Engineer: The surface this minibinder covers on glycine cleavage system protein H, from Paenibacillus, spans strands, loops and a helical stretch, mixing hydrophobic side chains with charged ones.

The target sequence is: MKDHEETIEESVELESDAMYWIRDEGTHAVIGLTEAALERWGMILFIELPEVGVILTEGEYMGLVETAEREIDVFAPMSGKVSSVNLLLERSTELLYMSPTGKGWLIRVEK

The starting binder, our first template, is: GRRRSREERRRESRRRRLPVQEEMHGIYERYRDLALANPEEAERYVEEMQAELFELIDSTPGLTPEEKEVLRTWAIVLGEMILRAAA

Co-folded model of the target and the binder:
Amino acid sequence: MKDHEETIEESVELESDAMYWIRDEGTHAVIGLTEAALERWGMILFIELPEVGVILTEGEYMGLVETAEREIDVFAPMSGKVSSVNLLLERSTELLYMSPTGKGWLIRVEK
Amino acid sequence: GRRRSREERRRESRRRRLPVQEEMHGIYERYRDLALANPEEAERYVEEMQAELFELIDSTPGLTPEEKEVLRTWAIVLGEMILRAAA
Repeated sequence: MKDHEETIEESVELESDAMYWIRDEGTHAVIGLTEAALERWGMILFIELPEVGVILTEGEYMGLVETAEREIDVFAPMSGKVSSVNLLLERSTELLYMSPTGKGWLIRVEK
Repeated sequence: GRRRSREERRRESRRRRLPVQEEMHGIYERYRDLALANPEEAERYVEEMQAELFELIDSTPGLTPEEKEVLRTWAIVLGEMILRAAA
């Protein structure tokens, strides 16, 4: 458990420009936006995420981010079946910035 | 969830996109540019930006208390974004 968190931190460190983080939970994984993505994309006003049950293939379009300046396509960083979606982001995209690896998660997928 | 309900919430969010958010973004960009040009002064620029943003929020008519709370949170977030960019 402690080693898993350290491994995640090392992965993020090794991929400093990565747009997505992935937290491995065994049969499932949680996906979110890195601080690098938040910095690059700017003020995110709205985010559209896939529905529960959708099967994603790595690299596939999975959603949309609308910022103050433009719309940005979001692509699946891994394959899996969407098991849950963070509905808090429908009303509170500031959570992405306040708690990017906690309350700011995007989706959970079944591997 | 119902797809129609989610789409309805998105339309409401877009309609509720306030002119004040565009103005806040413009203020943020100005102070971001200043802080990037003078990183040693970044904390000072953030304080000045946030004072300007809070005044804007308080002086904008028609905002609900909930809307003001979200916008004040954004003012804090924008300051943190500047400090990170200038570090």

Analyst: Every structure and outcome here comes from computational prediction, with no binding measurements behind it. Each round mutates the template, the best binder so far, and is judged against it.

Engineer: Binder Glu29, in helix 1, sits near a like charge, target Glu69. How does leucine in place of Glu29 affect complex formation?

Analyst: It is predicted to be unaffected, so the template stays. Leucine only grazes Glu69, and the repulsion it removes seems to cost little.

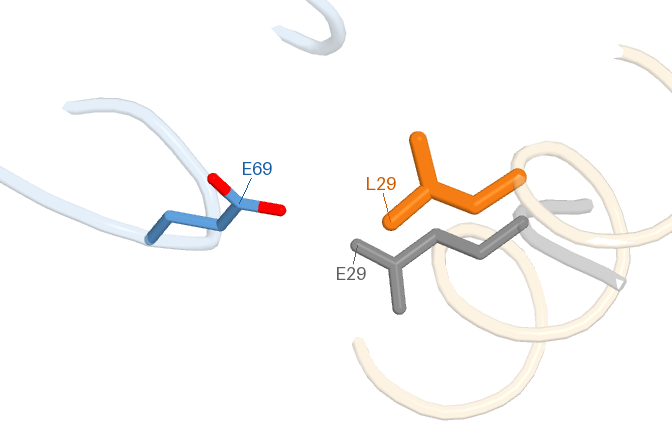
Leucine (orange) in place of Glu29 (gray), with target Glu69 in blue. Throughout, dashed lines are the polar contacts of just the one model drawn; the description keeps to bonds found in a majority of the models.

Engineer: What happens with leucine in place of Arg10 and asparagine in place of Thr73? Arg10 has no steady partner, while Thr73, in helix 3, rests on target Glu94 and Met98.

Analyst: Binding probably improves greatly, and both mutations enter the template. Leu10 lies against target Leu64 and Glu71, Asn73 keeps threonine's partners, and binder Arg14 gains a salt bridge to Glu71. The added hydrophobic contact may help, but neither mutation can be credited alone.

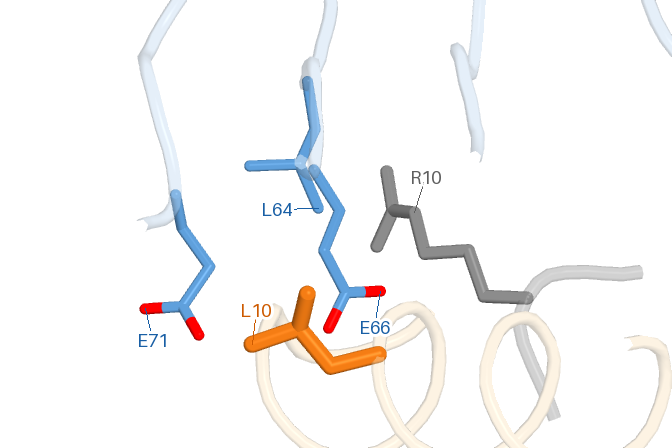
Leucine in place of Arg10, with target Leu64, Glu66 and Glu71, the old binder overlaid on the new pose.

Engineer: Binder Trp74, in helix 3, contacts target Met43, Thr93, Glu94 and Tyr97. Where does isoleucine in place of Trp74 stand?

Analyst: Far behind the template in the predictions, with no reliable pose. A short, branched side chain probably cannot cover the surface that the broad indole ring spans.

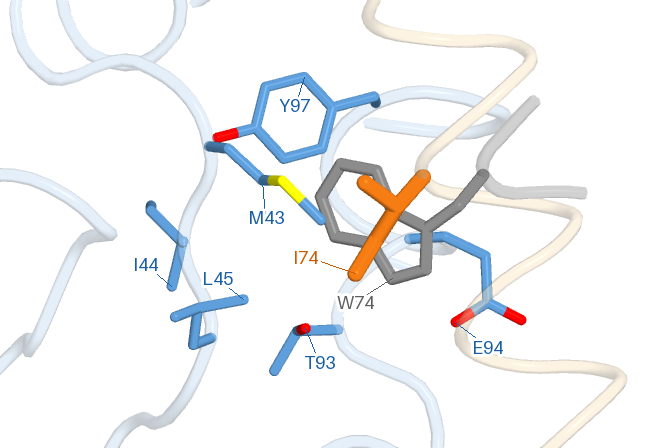
Isoleucine in place of Trp74, overlaid on the earlier pose, with target Met43, Thr93, Glu94 and Tyr97.

Engineer: Is binding tighter with valine in place of both Ser13 and Trp74? Ser13 touches target Phe46 and hydrogen-bonds to target Glu66, while Trp74 sits as before.

Analyst: No, it is predicted to be far looser, and no trustworthy pose emerges. Losing the indole is a likely cause, given the isoleucine result, though this round cannot separate the mutations.

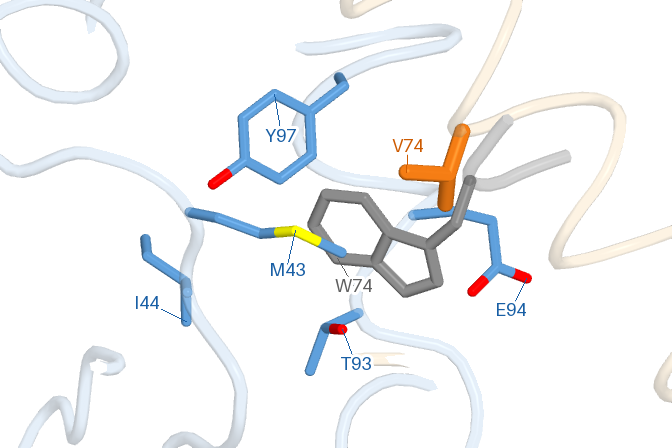
Valine in place of Trp74, with target Met43, Ile44, Thr93, Glu94 and Tyr97.

Engineer: Binder Arg6, in helix 1, forms a salt bridge with target Asp73. Does isoleucine in place of Arg6 make a stronger or weaker binder?

Analyst: Much weaker, as modelled. Ile6 finds no lasting partner, binder Arg17 loses target Leu45 and Glu66, and binder Leu78 loses target Met43. The charge pair may steady the wider interface.

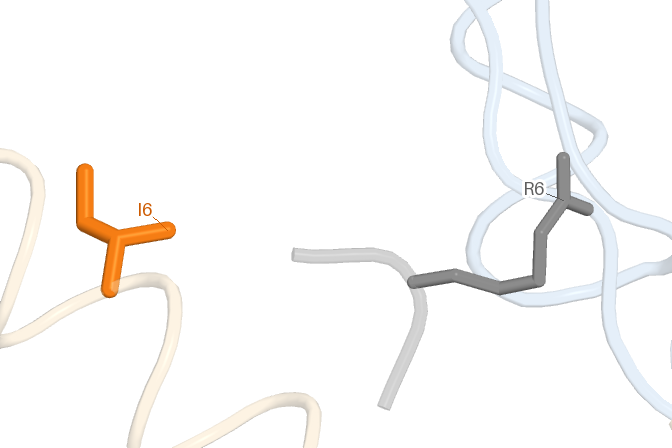
Isoleucine in place of Arg6, the old binder overlaid on the new pose.

Engineer: Binder Arg9 lies against target Glu48 in a salt bridge and hydrogen-bonds to target Tyr61. What affinity change is expected from glutamate in place of Arg9?

Analyst: A large predicted increase, so Glu9 joins the template. The pose shifts: Glu9 pairs with target Arg91, binder Arg6 pairs with target Glu90, and binder Leu10 rests on both of those target residues. Binder Ser13, Arg14 and Arg17 give up target Phe46, Glu71 and Leu45, respectively. Reversing the charge probably favours this new placement of helix 1.

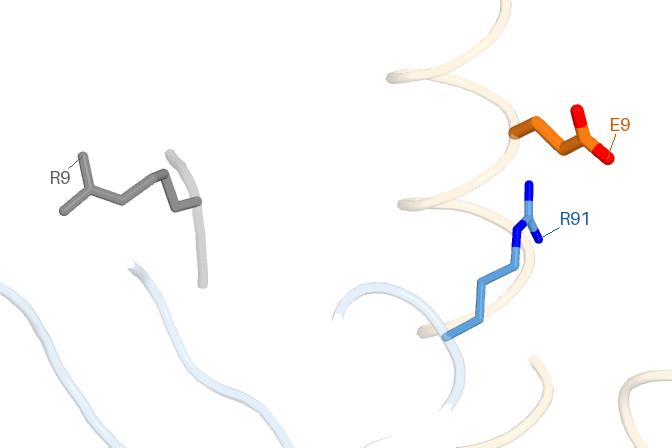
Glutamate in place of Arg9, with target Arg91, the old binder overlaid on the new pose.

Engineer: With Glu9 now bridging to target Arg91, what does aspartate in place of Glu9 do to complex formation?

Analyst: It is predicted to make little difference, and Glu9 stays. The shorter aspartate hardly reaches Arg91, suggesting that negative charge, or simply losing arginine, matters more than the bridge itself.

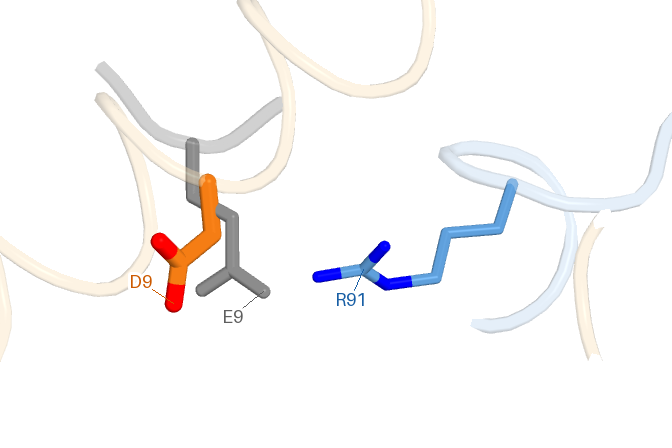
Aspartate in place of Glu9, with target Arg91.

Engineer: What happens with methionine in place of Ser13 and tyrosine in place of His25? Ser13 grazes target Arg91, and His25, further along helix 1, contacts target Met43, Ala68 and Glu69.

Analyst: Binding probably stays level, so neither is kept. Met13 leans on Arg91, Tyr25 keeps histidine's contacts and hydrogen-bonds to Glu69, and binder Arg17 bonds to the Arg91 backbone. The contacts don't explain why no gain follows.

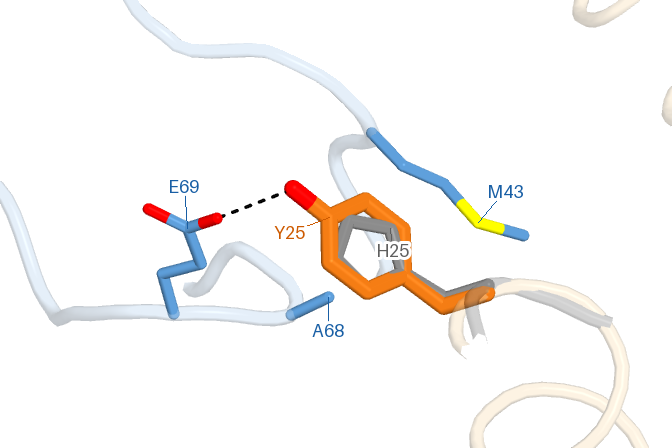
Tyrosine in place of His25, with target Met43, Ala68 and Glu69.

Engineer: Where does tyrosine in place of His25 stand when paired with glutamate in place of Gln50? His25 has those same loop contacts, and Gln50, in helix 2, has no steady target partner.

Analyst: Predicted level with the template, which stays. Tyr25 again bonds to target Glu69, and Glu50 makes no stable contact. The new hydrogen bond may merely replace one with water.

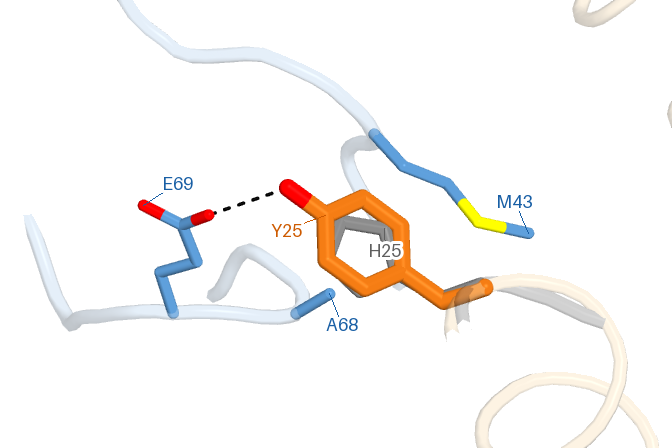
Tyrosine in place of His25, beside target Met43, Ala68 and Glu69.

Engineer: Binder Arg17 only brushes target Glu90 and Arg91. Does isoleucine in place of Arg17 give tighter binding?

Analyst: Yes, tighter by prediction, and Ile17 enters the template. It has no steady target contact, so the contacts don't explain the gain. Removing a positive charge near Arg91 is one possibility.

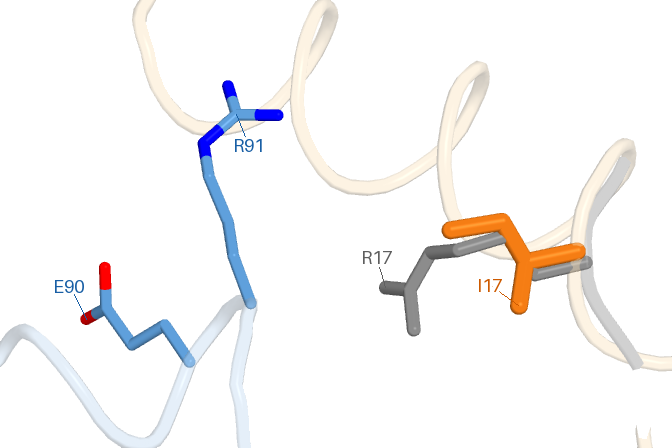
Isoleucine in place of Arg17, with target Glu90 and Arg91.

Engineer: Binder Leu10 rests on target Glu90 and Arg91, and binder Gln21 on target Met43 and Leu45. Is binding stronger or weaker with phenylalanine in place of Leu10 and tyrosine in place of Gln21?

Analyst: Much weaker, as computed. Phe10 keeps Glu90 but loses Arg91, Tyr21 keeps glutamine's partners, and binder Ile17 meets target Phe46. The bulkier rings may seat helix 1 less well, though either could be responsible.

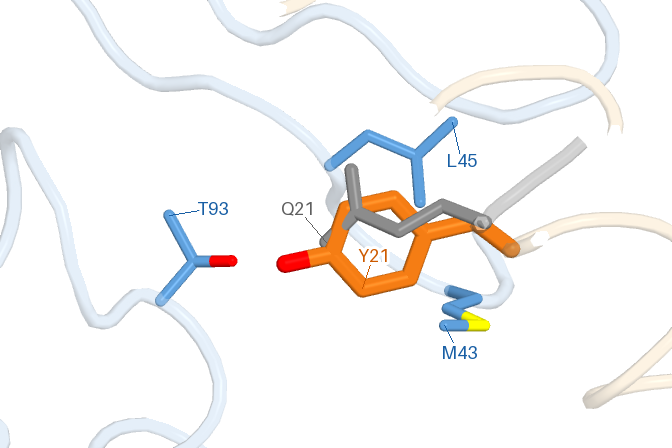
Tyrosine in place of Gln21, with target Met43, Leu45 and Thr93.

Engineer: What affinity change follows from glutamine in place of Glu29 and tyrosine in place of Met81? Glu29 still neighbours target Glu69, and Met81, in helix 3, touches target Tyr97.

Analyst: A decrease is expected. Gln29 hydrogen-bonds to Glu69 and Tyr81 contacts target Glu39 and Tyr97, but binder Arg14 loses its salt bridge to target Glu66. A rigid ring may fit less well than flexible methionine, although its effect isn't isolated.

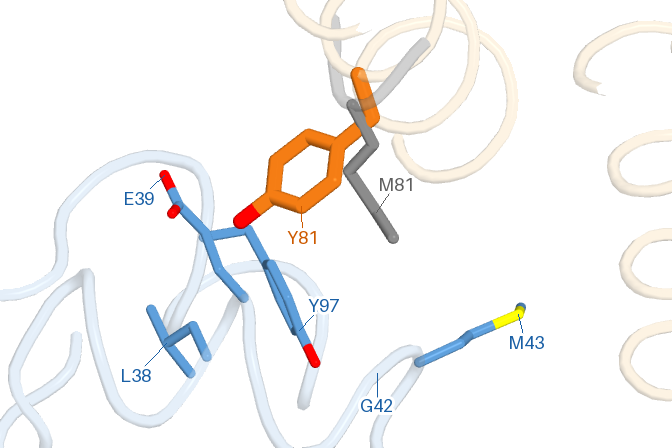
Tyrosine in place of Met81, with target Glu39, Gly42, Met43 and Tyr97.

Engineer: How does complex formation respond to tyrosine in place of Ser13, which skims target Arg91, plus arginine in place of Glu29, beside target Glu69?

Analyst: It is predicted to be about the same, so neither carries forward. Tyr13 lies against Arg91 and bonds to its backbone, and Arg29 pairs with Glu69. Binder Ile17 reaches target Phe46, and binder Arg84 bridges to target Glu39. However, binder Gln21 and Trp74 lose target Met43 and Ile44, respectively, and binder Asn73 loses its hydrogen bond to target Glu94. Gains and losses plausibly cancel.

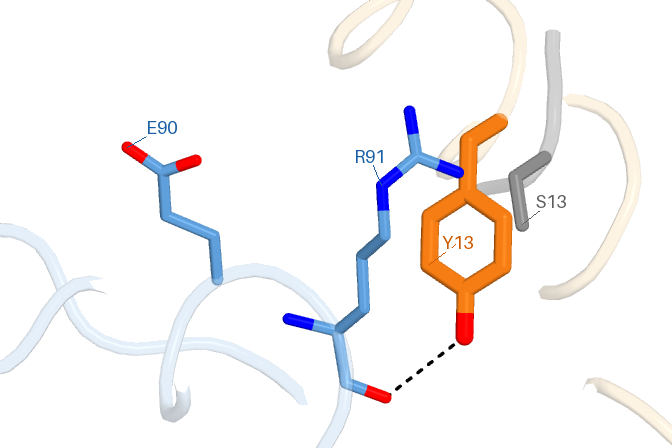
Tyrosine in place of Ser13, with target Glu90 and Arg91.

Engineer: Binder Trp74 now spans target Met43, Ile44, Thr93, Glu94 and Tyr97. What happens with phenylalanine in place of Trp74?

Analyst: Binding probably deteriorates sharply. Phe74 touches only target Met43 and Leu45. Helix 1 picks up contacts with target Leu87 and Arg91, but binder Arg6, Gln21 and His25 lose target Glu90, Met43 and Glu69, respectively. The smaller ring apparently cannot reach from the target's loop to its helix.

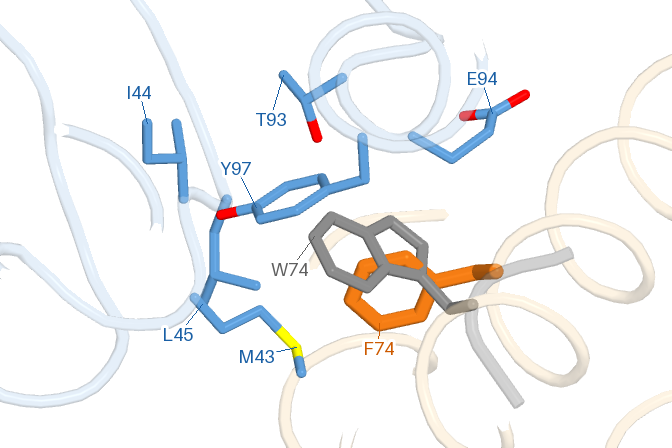
Phenylalanine in place of Trp74, with target Met43, Leu45, Glu94 and Tyr97.

Engineer: Binder Val70, in helix 3, sits against target Glu94. Where does serine in place of Val70 stand?

Analyst: Level with the template, as modelled, so valine stays. Ser70 hydrogen-bonds to Glu94 and the backbone of target Arg91, while binder Asn73 loses its bond to Glu94 and binder Trp74 loses target Ile44. It looks like an even trade.

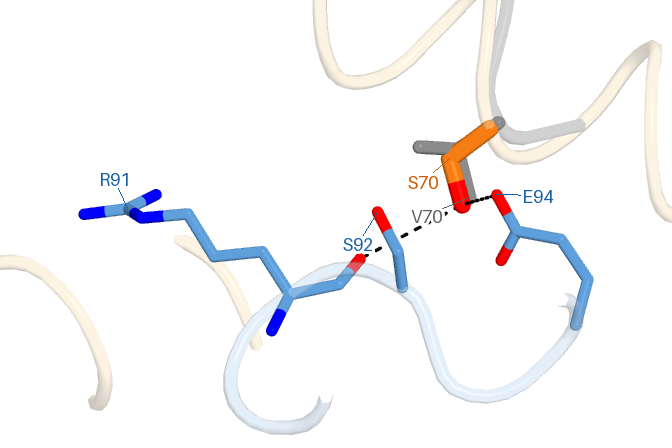
Serine in place of Val70, with target Arg91, Ser92 and Glu94.

Engineer: At that same contact with target Glu94, does lysine in place of Val70 tighten binding?

Analyst: No, it is predicted to loosen it. Lys70 touches target Arg91 and Glu94, and binder Asn73 again loses its hydrogen bond. Serine tolerates that loss, so lysine's bulk or its positive charge beside Arg91 is the likelier cause.

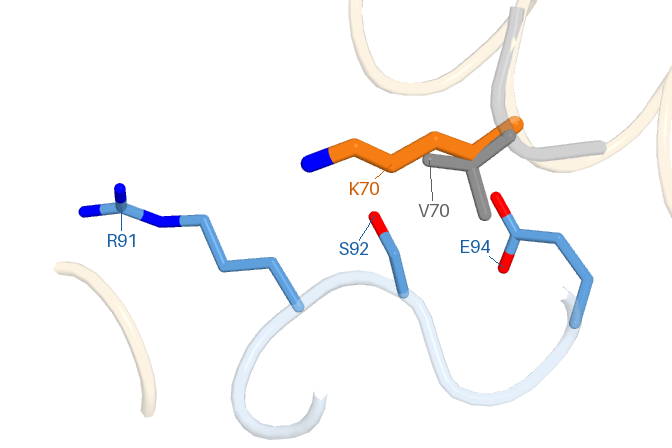
Lysine in place of Val70, with target Arg91, Ser92 and Glu94.

Engineer: Binder His25 still contacts target Met43, Ala68 and Glu69. Is tyrosine in place of His25, on its own, stronger or weaker?

Analyst: Neither; predicted binding is comparable, and histidine stays. Tyr25 keeps those contacts and bonds to Glu69, while binder Met81 loses target Tyr97. Either ring seems to cover these loops adequately.

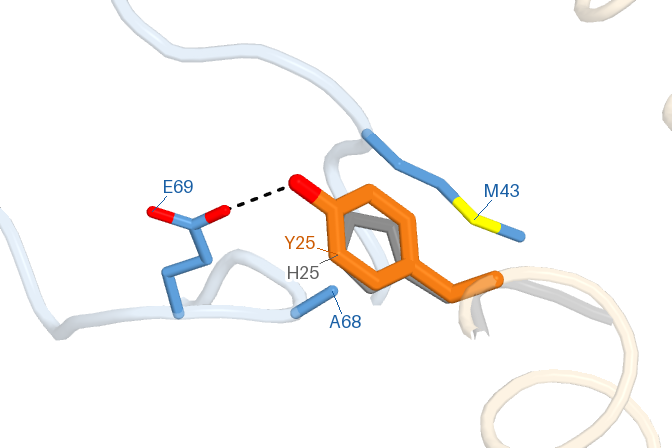
Tyrosine in place of His25, near target Met43, Ala68 and Glu69.

Engineer: What affinity change is expected from valine in place of Trp74 alone, where the indole meets target Met43, Ile44, Thr93, Glu94 and Tyr97?

Analyst: A large predicted decrease, with no dependable pose. Valine is probably too small to span this patch, and the loss needs no accompanying mutation at binder Ser13.

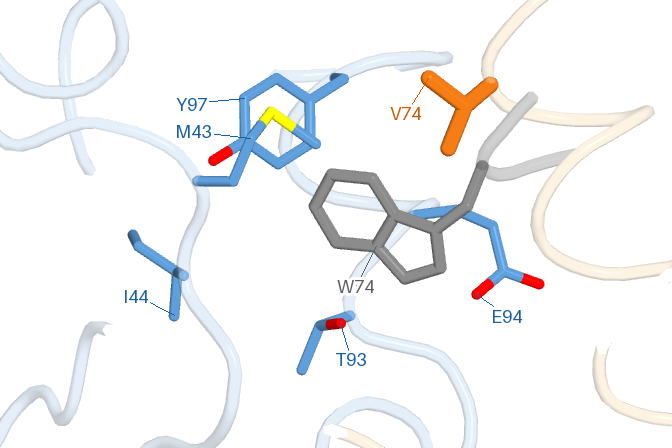
Valine in place of Trp74, among target Met43, Ile44, Thr93, Glu94 and Tyr97.

Engineer: Which design ranks highest overall?

Analyst: The template carrying Glu9, Leu10, Ile17 and Asn73, which has a confidently modelled interface and is predicted to bind far better than the start.

Its sequence is: GRRRSREEELRESRRRILPVQEEMHGIYERYRDLALANPEEAERYVEEMQAELFELIDSTPGLTPEEKEVLRNWAIVLGEMILRAAA

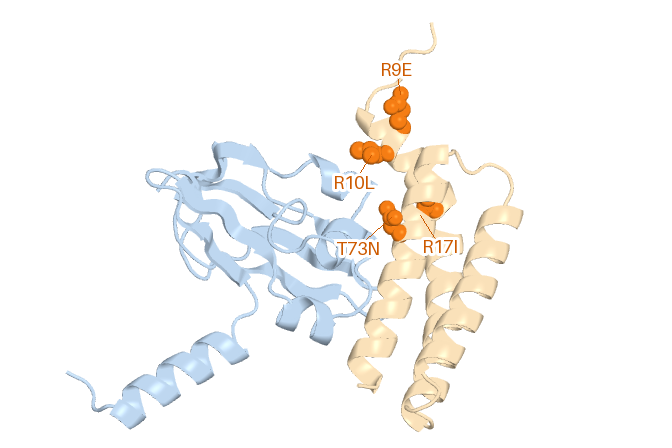
The whole final complex, with the target pale blue, the binder pale orange and side chains that differ from the start as orange spheres.

Engineer: What does this target want from a binder?

Analyst: The predictions favour tryptophan at binder position 74, reaching from the target's Met43 loop to its Tyr97 helix. Around it, binder Val70, Asn73, Val77, Leu78 and Met81 cover target Glu94, Tyr97, Met98 and Met43, mostly with aliphatic side chains, while Asn73 hydrogen-bonds to Glu94.

On helix 1, they favour Arg6 opposite target Glu90, an acidic residue at position 9 and leucine at 10 near target Arg91, and isoleucine over arginine at 17. Binder Arg14 pairs with target Glu66, while binder Gln21 and either histidine or tyrosine at 25 lie against target Met43.

They disfavour smaller side chains at binder position 74, isoleucine at 6, lysine at 70, aromatic rings at 10 and 21 together, and Gln29 combined with Tyr81. Extra polar bonds to target Glu69 bring no predicted gain in these variants.